Interviewer: The target is a bacterial HPr family phosphocarrier protein: MPRARVTIQRGAGLHARPAAEFVKLANRFTASTKVRLNGRQADAKSILGILGLGANGGAEVELEVEGEDAEPALAALRDFLETPTE

The starting binder is a nanobody, numbered sequentially along its chain: EVQLQASGGGLVQAGGSLRLSCAASGRTSDIYRMAWFRQAPGKEREFVTAIMTVVGLTSYTDSVKGRFTISRDNAKNTVYLEMNSLKPEDTAVYYCATPDPTKPGGRRSPEGYAYWGQGTQVTVSS

Structure prediction before any mutation:
């Protein structure tokens, strides 16, 4: 089961538009993704769940991905979180 | 496996424009980022630009900002590089590349990319 710890490099973290883009990305894959922060977790495909995490820039989250396309899903989601906004 | 086909190079005068294409085939569902690198004679391959193909987020090396634009057509699994205001310093072989999702690496270094197209020559005369 692929997992990664990812430091969010986007200044806005997972709020507002970045959260919507992250959820859109997660929905491109059939794999399910859990995002964990500070003992809380959310389904990466749930906009309300992701917003409820309260993940700020600089936060370290754990991604756990399960499914046939789990490896490209994890890679894409990690890449999104680790790519600084310019 | 992913196969990449780069095209669109040529000879142009300084100040001119070119449009490069990179078409992907094979396991295109694995593609989440596509990048352009270039290599001038006697130099190492250097990062030019990349696009996160699902969300459309772009990045550029400083020397091409404002002159080059990367874009995508996901229905065709193709990215484009529009190069405007070309300078002799832009002369190079241009390569497109995608990472292997199982081997994470640097986003702006050639070592972070597993699949490469054959190059297309861009020559800018003064």
């Amino acid at each position: 089961m692929p997992r990664a710890r990812v430091t969010i490099q986007r200044g806005a973290g997972l709020h507002a538009r970045p959260a919507a883009e992250f959820v859109k990305l997660a929905n491109r894959f059939t794999a399910s993704t859990k995002v964990r922060l500070n003992g809380r977790q959310a389904d990466a495909k749930s906009i309300l769940g992701i917003l409820g995490l309260g993940a700020n820039g600089g936060a370290e989250v754990e991604l756990e991905v399960e499914g046939e396309d789990a490896e490209p899903a994890l890679a894409a989601l990690r890449d999104f979180l680790e790519t600084p906004t310019e | 496996e992913v196969q990449l086909q780069a095209s669109g190079g040529g000879l142009v005068q300084a100040g001119g424009s070119l449009r490069l294409s990179c078409a992907a085939s094979g396991r295109t569902s694995d593609i989440y980022r596509m990048a352009w690198f270039r290599q001038a004679p006697g130099k190492e391959r250097e990062f030019v630009t990349a696009i996160m193909t699902v969300v459309g987020l772009t990045s550029y090396t400083d020397s091409v900002k404002g002159r080059f634009t990367i874009s995508r057509d996901n229905a065709k699994n193709t990215v484009y590089l529009e190069m405007n205001s070309l300078k002799p310093e832009d002369t190079a072989v241009y390569y497109c590349a995608t990472p292997d999702p199982t081997k994470p690496g640097g986003r702006r270094s050639p070592e972070g990319y597993a699949y490469w197209g054959q190059g297309t020559q861009v020559t800018v005369s003064s």

Where do they meet?

Designer: Mainly on the target's helices around Leu25 and Phe80, where hydrophobic side chains lie among charged ones. The binder's CDR2 covers the hydrophobic part, while its Arg33 and Arg107 form salt bridges with the target's Asp79. Every structure and binding outcome here is computed, not measured.

Interviewer: What about the binder swaps Met52 to Pro and Ser59 to Asp?

Designer: Predicted affinity falls sharply, with no reliable pose. Met52 rests against the target's Asp79 and Phe80, while Ser59 only grazes its Glu86. Proline may distort CDR2, or aspartate may repel Glu86.

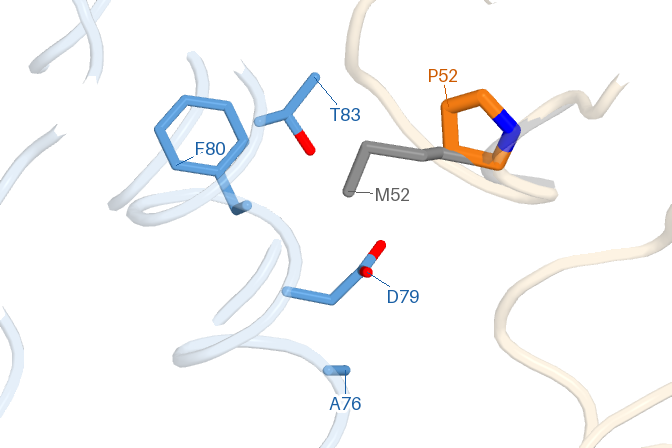
Met52 to Pro near the target's Asp79 and Phe80, with the old side chain gray, the new one orange and target residues blue. Here and below, any dashes link polar atoms that lie close in one sampled model; some don't hold up in repeat predictions, and the text doesn't count them.

Interviewer: Leu57 to Phe, with Pro104 to Arg?

Designer: Predicted affinity holds about level, so the parent sequence, our best so far, stays. Position 57 trades the target's Thr83 for Arg10, Glu21 and Phe80. The new arginine lies against the target's Arg78, where like charges may offset any better packing.

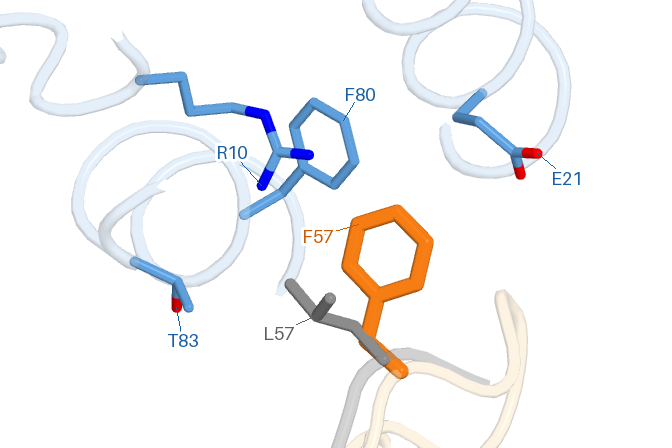
Leu57 to Phe with the target's Arg10, Glu21, Phe80 and Thr83.

Interviewer: Pro101 to Lys and Thr102 to His?

Designer: These are predicted to diminish binding greatly. The original CDR3 residues touch the target's Pro72 and Glu71 respectively, but the mutant has no dependable placement. Losing proline's rigidity or adding bulk could unsettle the loop.

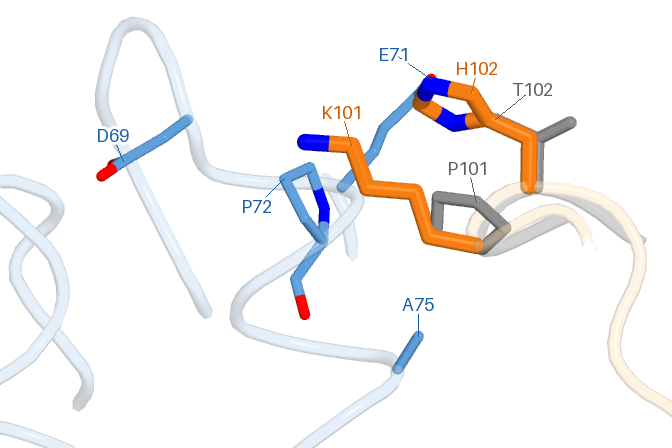
Pro101 to Lys and Thr102 to His, overlaid on the parent's pose near the target's Glu71 and Pro72.

Interviewer: Val55 to Leu, plus Pro104 to Gly?

Designer: Predicted affinity rises, and this becomes the parent sequence. Position 55 shifts from the target's Phe80 to Lys24 and Leu25, and the binder's Val54 gains a backbone hydrogen bond to Arg28. Gly104, like the proline, just brushes Arg78, while binder residues 101 and 102 lose their packing. Leucine's longer reach may help, but so may glycine's flexibility.

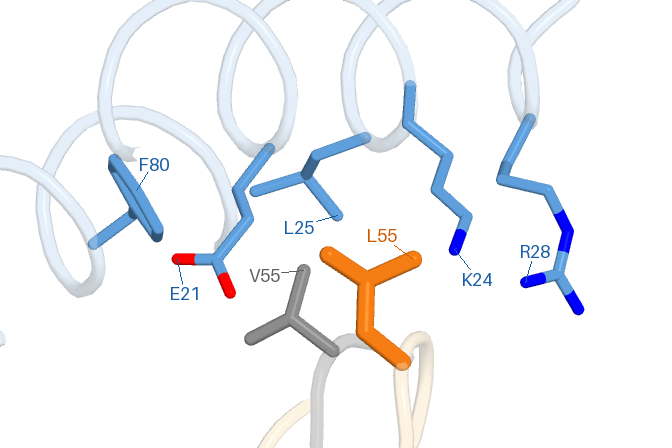
Val55 to Leu among the target's Lys24, Leu25, Arg28 and Phe80.

Interviewer: Tyr32 to Ser and Arg107 to Lys?

Designer: Predicted affinity falls steeply, and the pose is uncertain. In CDR1, Tyr32 covers the target's Ala75, Ala76 and Asp79. Arg107 pairs with Asp79 and Glu82 and hydrogen-bonds to Thr83. Lysine keeps the charge, whereas serine gives up the ring, but neither is isolated.

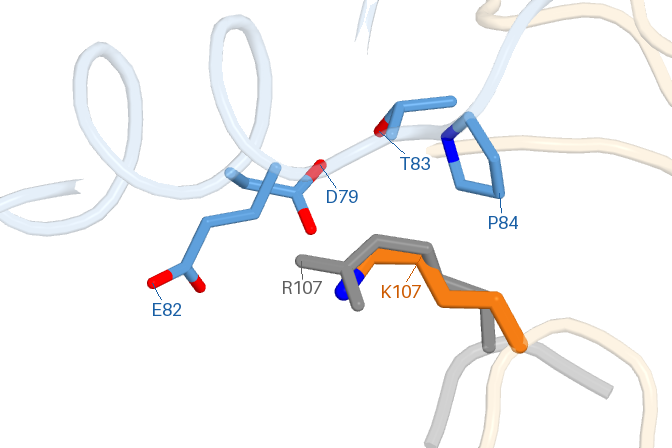
Arg107 to Lys beside the target's Asp79, Glu82 and Thr83.

Interviewer: Leu55 to Asn with Arg107 to Ile?

Designer: The pair is predicted to diminish binding severely, leaving no trustworthy pose. Asparagine brings a polar group to the target's Leu25, and isoleucine cannot form arginine's salt bridges. Either mismatch could be responsible.

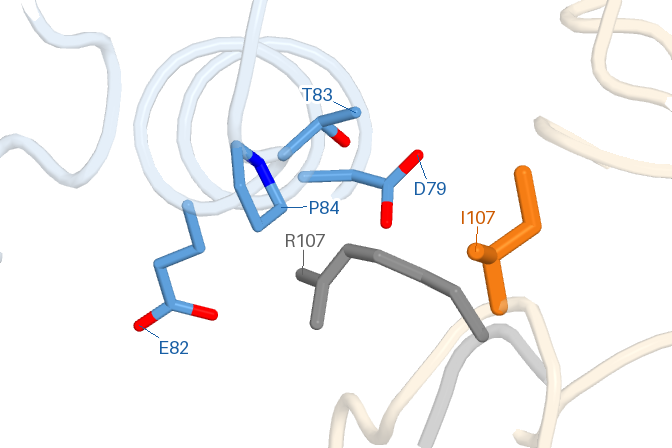
Arg107 to Ile, overlaid on the parent's pose by the target's Asp79 and Glu82.

Interviewer: Ser29 to Val and Val54 to Thr?

Designer: Again predicted affinity falls a long way, without a clear pose. Ser29 scarcely reaches the target's Pro72, but Val54 nestles against Leu25 and Arg28. Threonine's hydroxyl may suit that spot poorly, though the CDR1 swap could also matter.

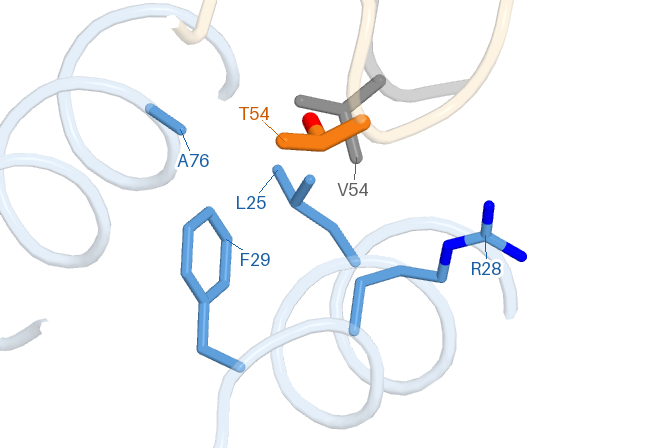
Val54 to Thr near the target's Leu25, Arg28 and Phe29.

Interviewer: Asp30 to Ser and Arg108 to Asn?

Designer: They are predicted to boost binding, and both carry forward. Neither position touches the target steadily in the parent sequence or the mutant. The binder's Gly105 gains a backbone hydrogen bond to the target's Glu82, so the effect may be indirect.

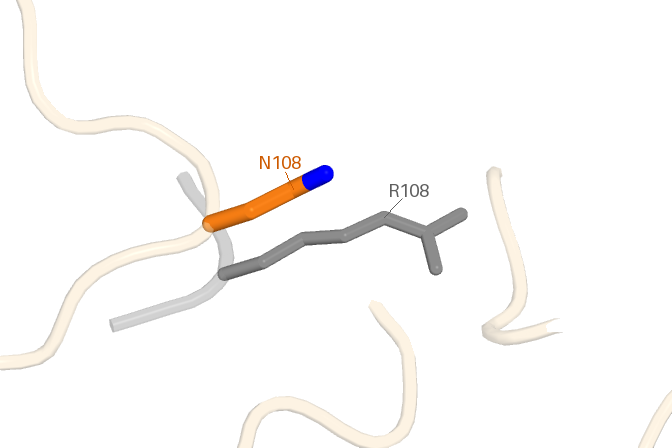
Arg108 to Asn, with no target residue close enough to draw.

Interviewer: Tyr32 to Glu alone?

Designer: Predicted affinity falls heavily. Glutamate still touches the target's Ala75 and Asp79 but loses Ala76. Its negative charge sits close to that of Asp79, so repulsion is a likely cause.

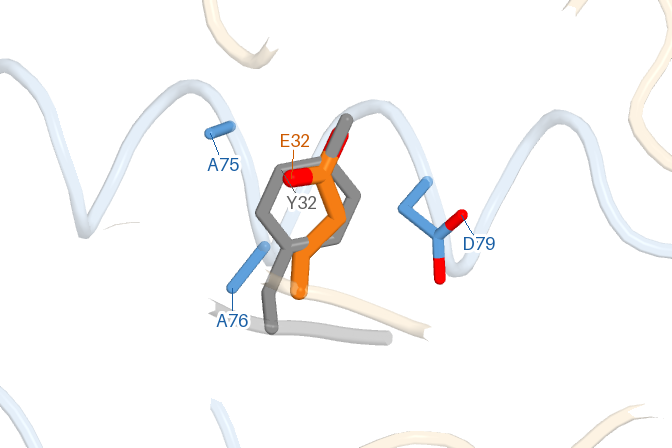
Tyr32 to Glu facing the target's Ala75, Ala76 and Asp79.

Interviewer: Leu55 to Met and Leu57 to Asn?

Designer: Together they are predicted to diminish binding sharply, and no convincing pose emerges. In the parent sequence, Leu55 meets the target's Lys24 and Leu25, and Leu57 now meets Glu21 and Phe80. A more flexible chain or a polar amide could loosen this hydrophobic cover.

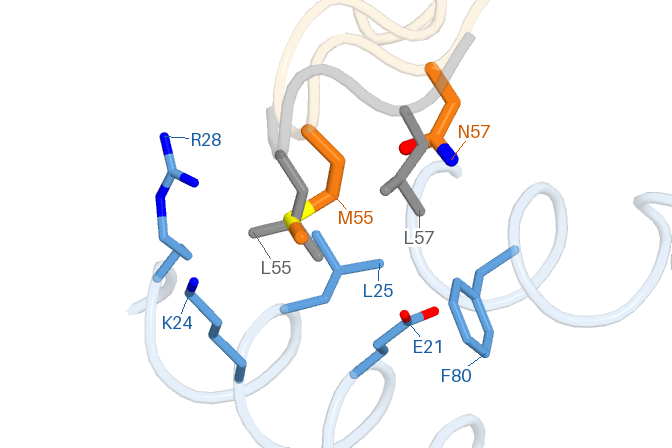
Leu55 to Met and Leu57 to Asn near the target's Glu21, Lys24, Leu25 and Phe80.

Interviewer: Leu55 to Val, with Gly105 to Arg?

Designer: There is a large fall in predicted affinity. Valine leaves the target's Lys24 and Leu25 for Glu21 and Phe80, and Val54 loses its hydrogen bond to Arg28. Arg105 forms a salt bridge with Glu82, and Arg107 bonds to that residue's backbone but releases Asp79. The new contacts apparently cannot repay the losses.

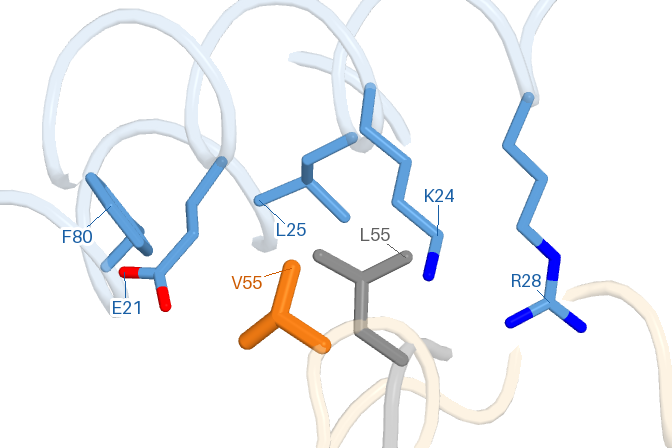
Leu55 to Val with the target's Glu21, Lys24, Leu25 and Phe80.

Interviewer: Tyr32 to Phe and Leu55 to Phe?

Designer: Predicted affinity falls drastically, and the pose is unresolved. Position 32 only loses a hydroxyl, while position 55 gains a ring that may crowd the target's Lys24 and Leu25.

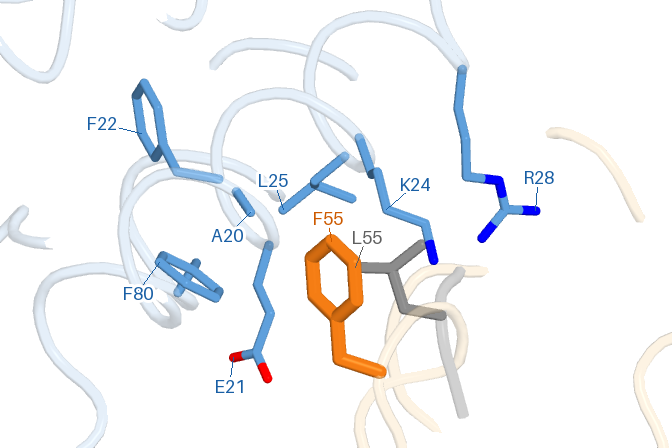
Leu55 to Phe surrounded by target residues including Lys24, Leu25 and Phe80.

Interviewer: Leu55 to His by itself?

Designer: That swap is enough to diminish predicted binding greatly, with no reliable pose. A flat, polar ring seems a poor substitute for leucine against the target's Leu25 and the hydrocarbon stretch of Lys24.

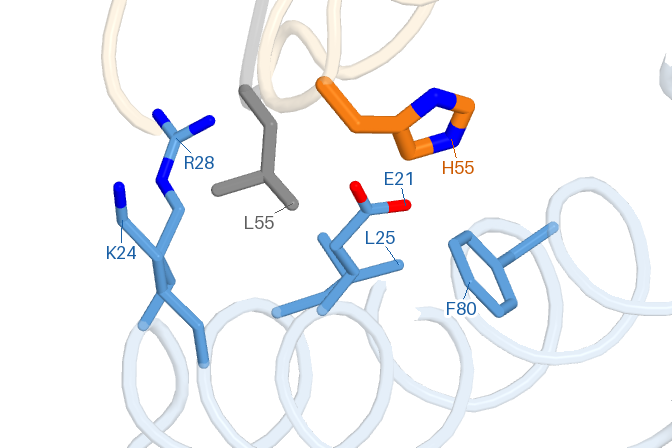
Leu55 to His near the target's Lys24, Leu25 and Arg28.

Interviewer: And Tyr32 to Phe by itself?

Designer: Predicted affinity rises, giving a new parent sequence. The ring keeps the target's Ala75, Ala76 and Asp79, and the binder's Lys103 gains a backbone hydrogen bond to Arg78. The hydroxyl appears dispensable, which points to Phe55 as the problem in the earlier pair.

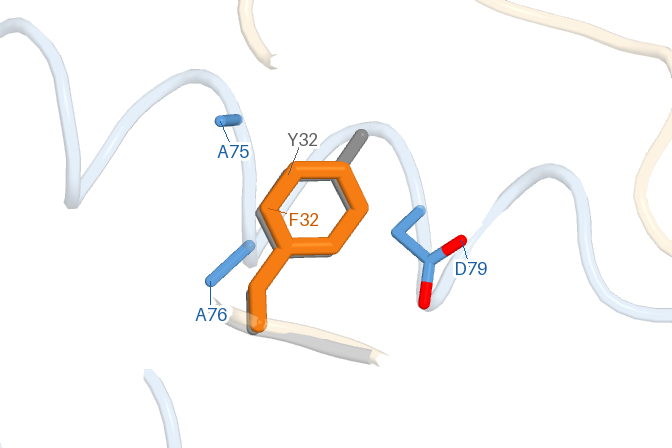
Tyr32 to Phe against the target's Ala75, Ala76 and Asp79.

Interviewer: Phe32 to Tyr, with Arg33 to Tyr?

Designer: This mutant is predicted to diminish binding severely and has no settled pose. Restoring Tyr32 undoes a gain, but earlier parents dock with it. The likelier cause is losing Arg33's salt bridge to the target's Asp79 and hydrogen bond to Thr83.

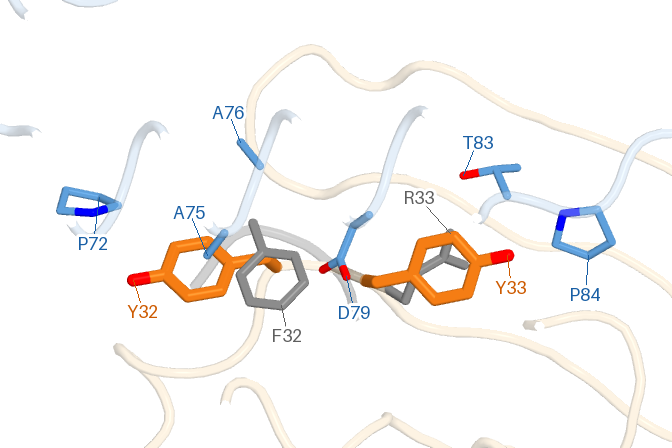
Phe32 to Tyr and Arg33 to Tyr near the target's Ala76, Asp79 and Thr83.

Interviewer: Phe32 to Pro and Arg107 to Lys?

Designer: Predicted affinity rises, and both join the parent sequence. Proline keeps only the target's Asp79. Lysine retains the salt bridges to Asp79 and Glu82, touches Thr83, and avoids arginine's close approach to the target's Arg78. The binder's Ser30 and Asn108 now reach Pro72 and Pro84 respectively, though Met52 leaves Thr83. Less repulsion or a stiffer CDR1 might explain it. The earlier loss with Lys107 may therefore reflect Ser32 or the different background.

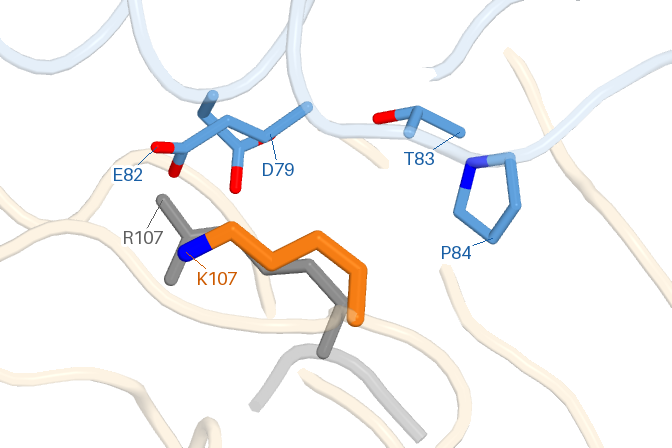
Arg107 to Lys with the target's Asp79, Glu82, Thr83 and Pro84.

Interviewer: Met52 to Asn?

Designer: Predicted affinity falls sharply. Methionine lies against the target's Phe80, whereas the shorter, polar asparagine merely skims Asp79. The lost hydrophobic contact probably accounts for it.

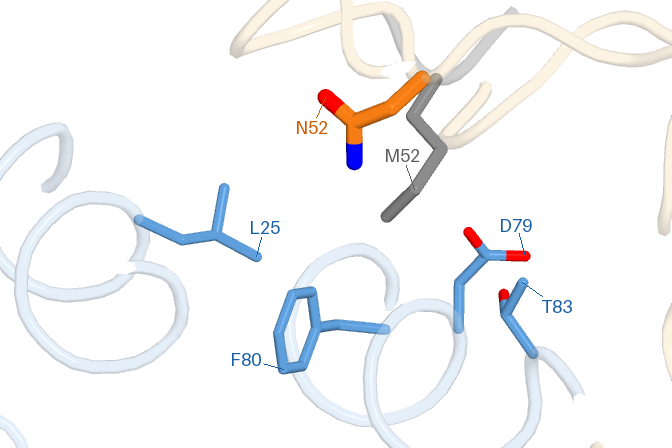
Met52 to Asn near the target's Asp79 and Phe80.

Interviewer: Which design comes out best?

Designer: The one carrying Asp30 to Ser, Tyr32 to Pro, Val55 to Leu, Pro104 to Gly, Arg107 to Lys and Arg108 to Asn. Its predicted affinity is far above the start's, and its interface is modelled with confidence.

Its sequence is: EVQLQASGGGLVQAGGSLRLSCAASGRTSSIPRMAWFRQAPGKEREFVTAIMTVLGLTSYTDSVKGRFTISRDNAKNTVYLEMNSLKPEDTAVYYCATPDPTKGGGKNSPEGYAYWGQGTQVTVSS

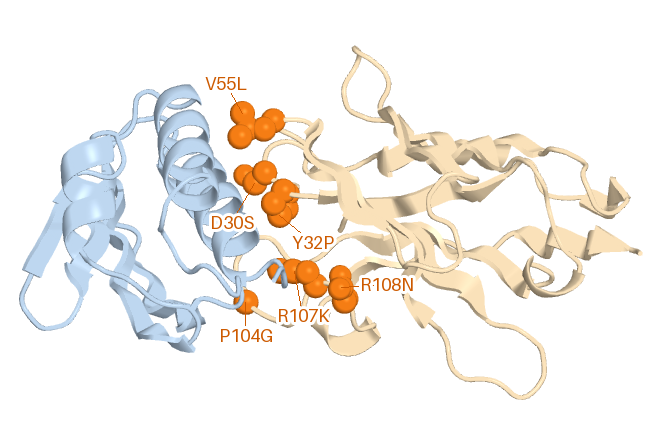
The final complex, with the target pale blue, the binder pale orange and side chains that differ from the start as orange spheres.

Interviewer: What does this target want from a binder?

Designer: The predictions favor hydrophobic CDR2 side chains: Met52 and Leu57 on the target's Phe80, and Val54 and Leu55 around its Leu25 and Arg28. They also favor positive charges at binder positions 33 and 107, both meeting the target's Asp79 and the latter also Glu82. Backbone hydrogen bonds from CDR3 to the target's Arg78 and Glu82, and from Val54 to Arg28, complete the interface. Position 32 does well with nonpolar phenylalanine or, alongside Lys107, proline.

They disfavor a negative charge at 32, a short polar residue at 52 and rings at 55. Paired swaps suggest, less firmly, avoiding polar residues at 54 and 57 and any loss of charge at 33 or 107.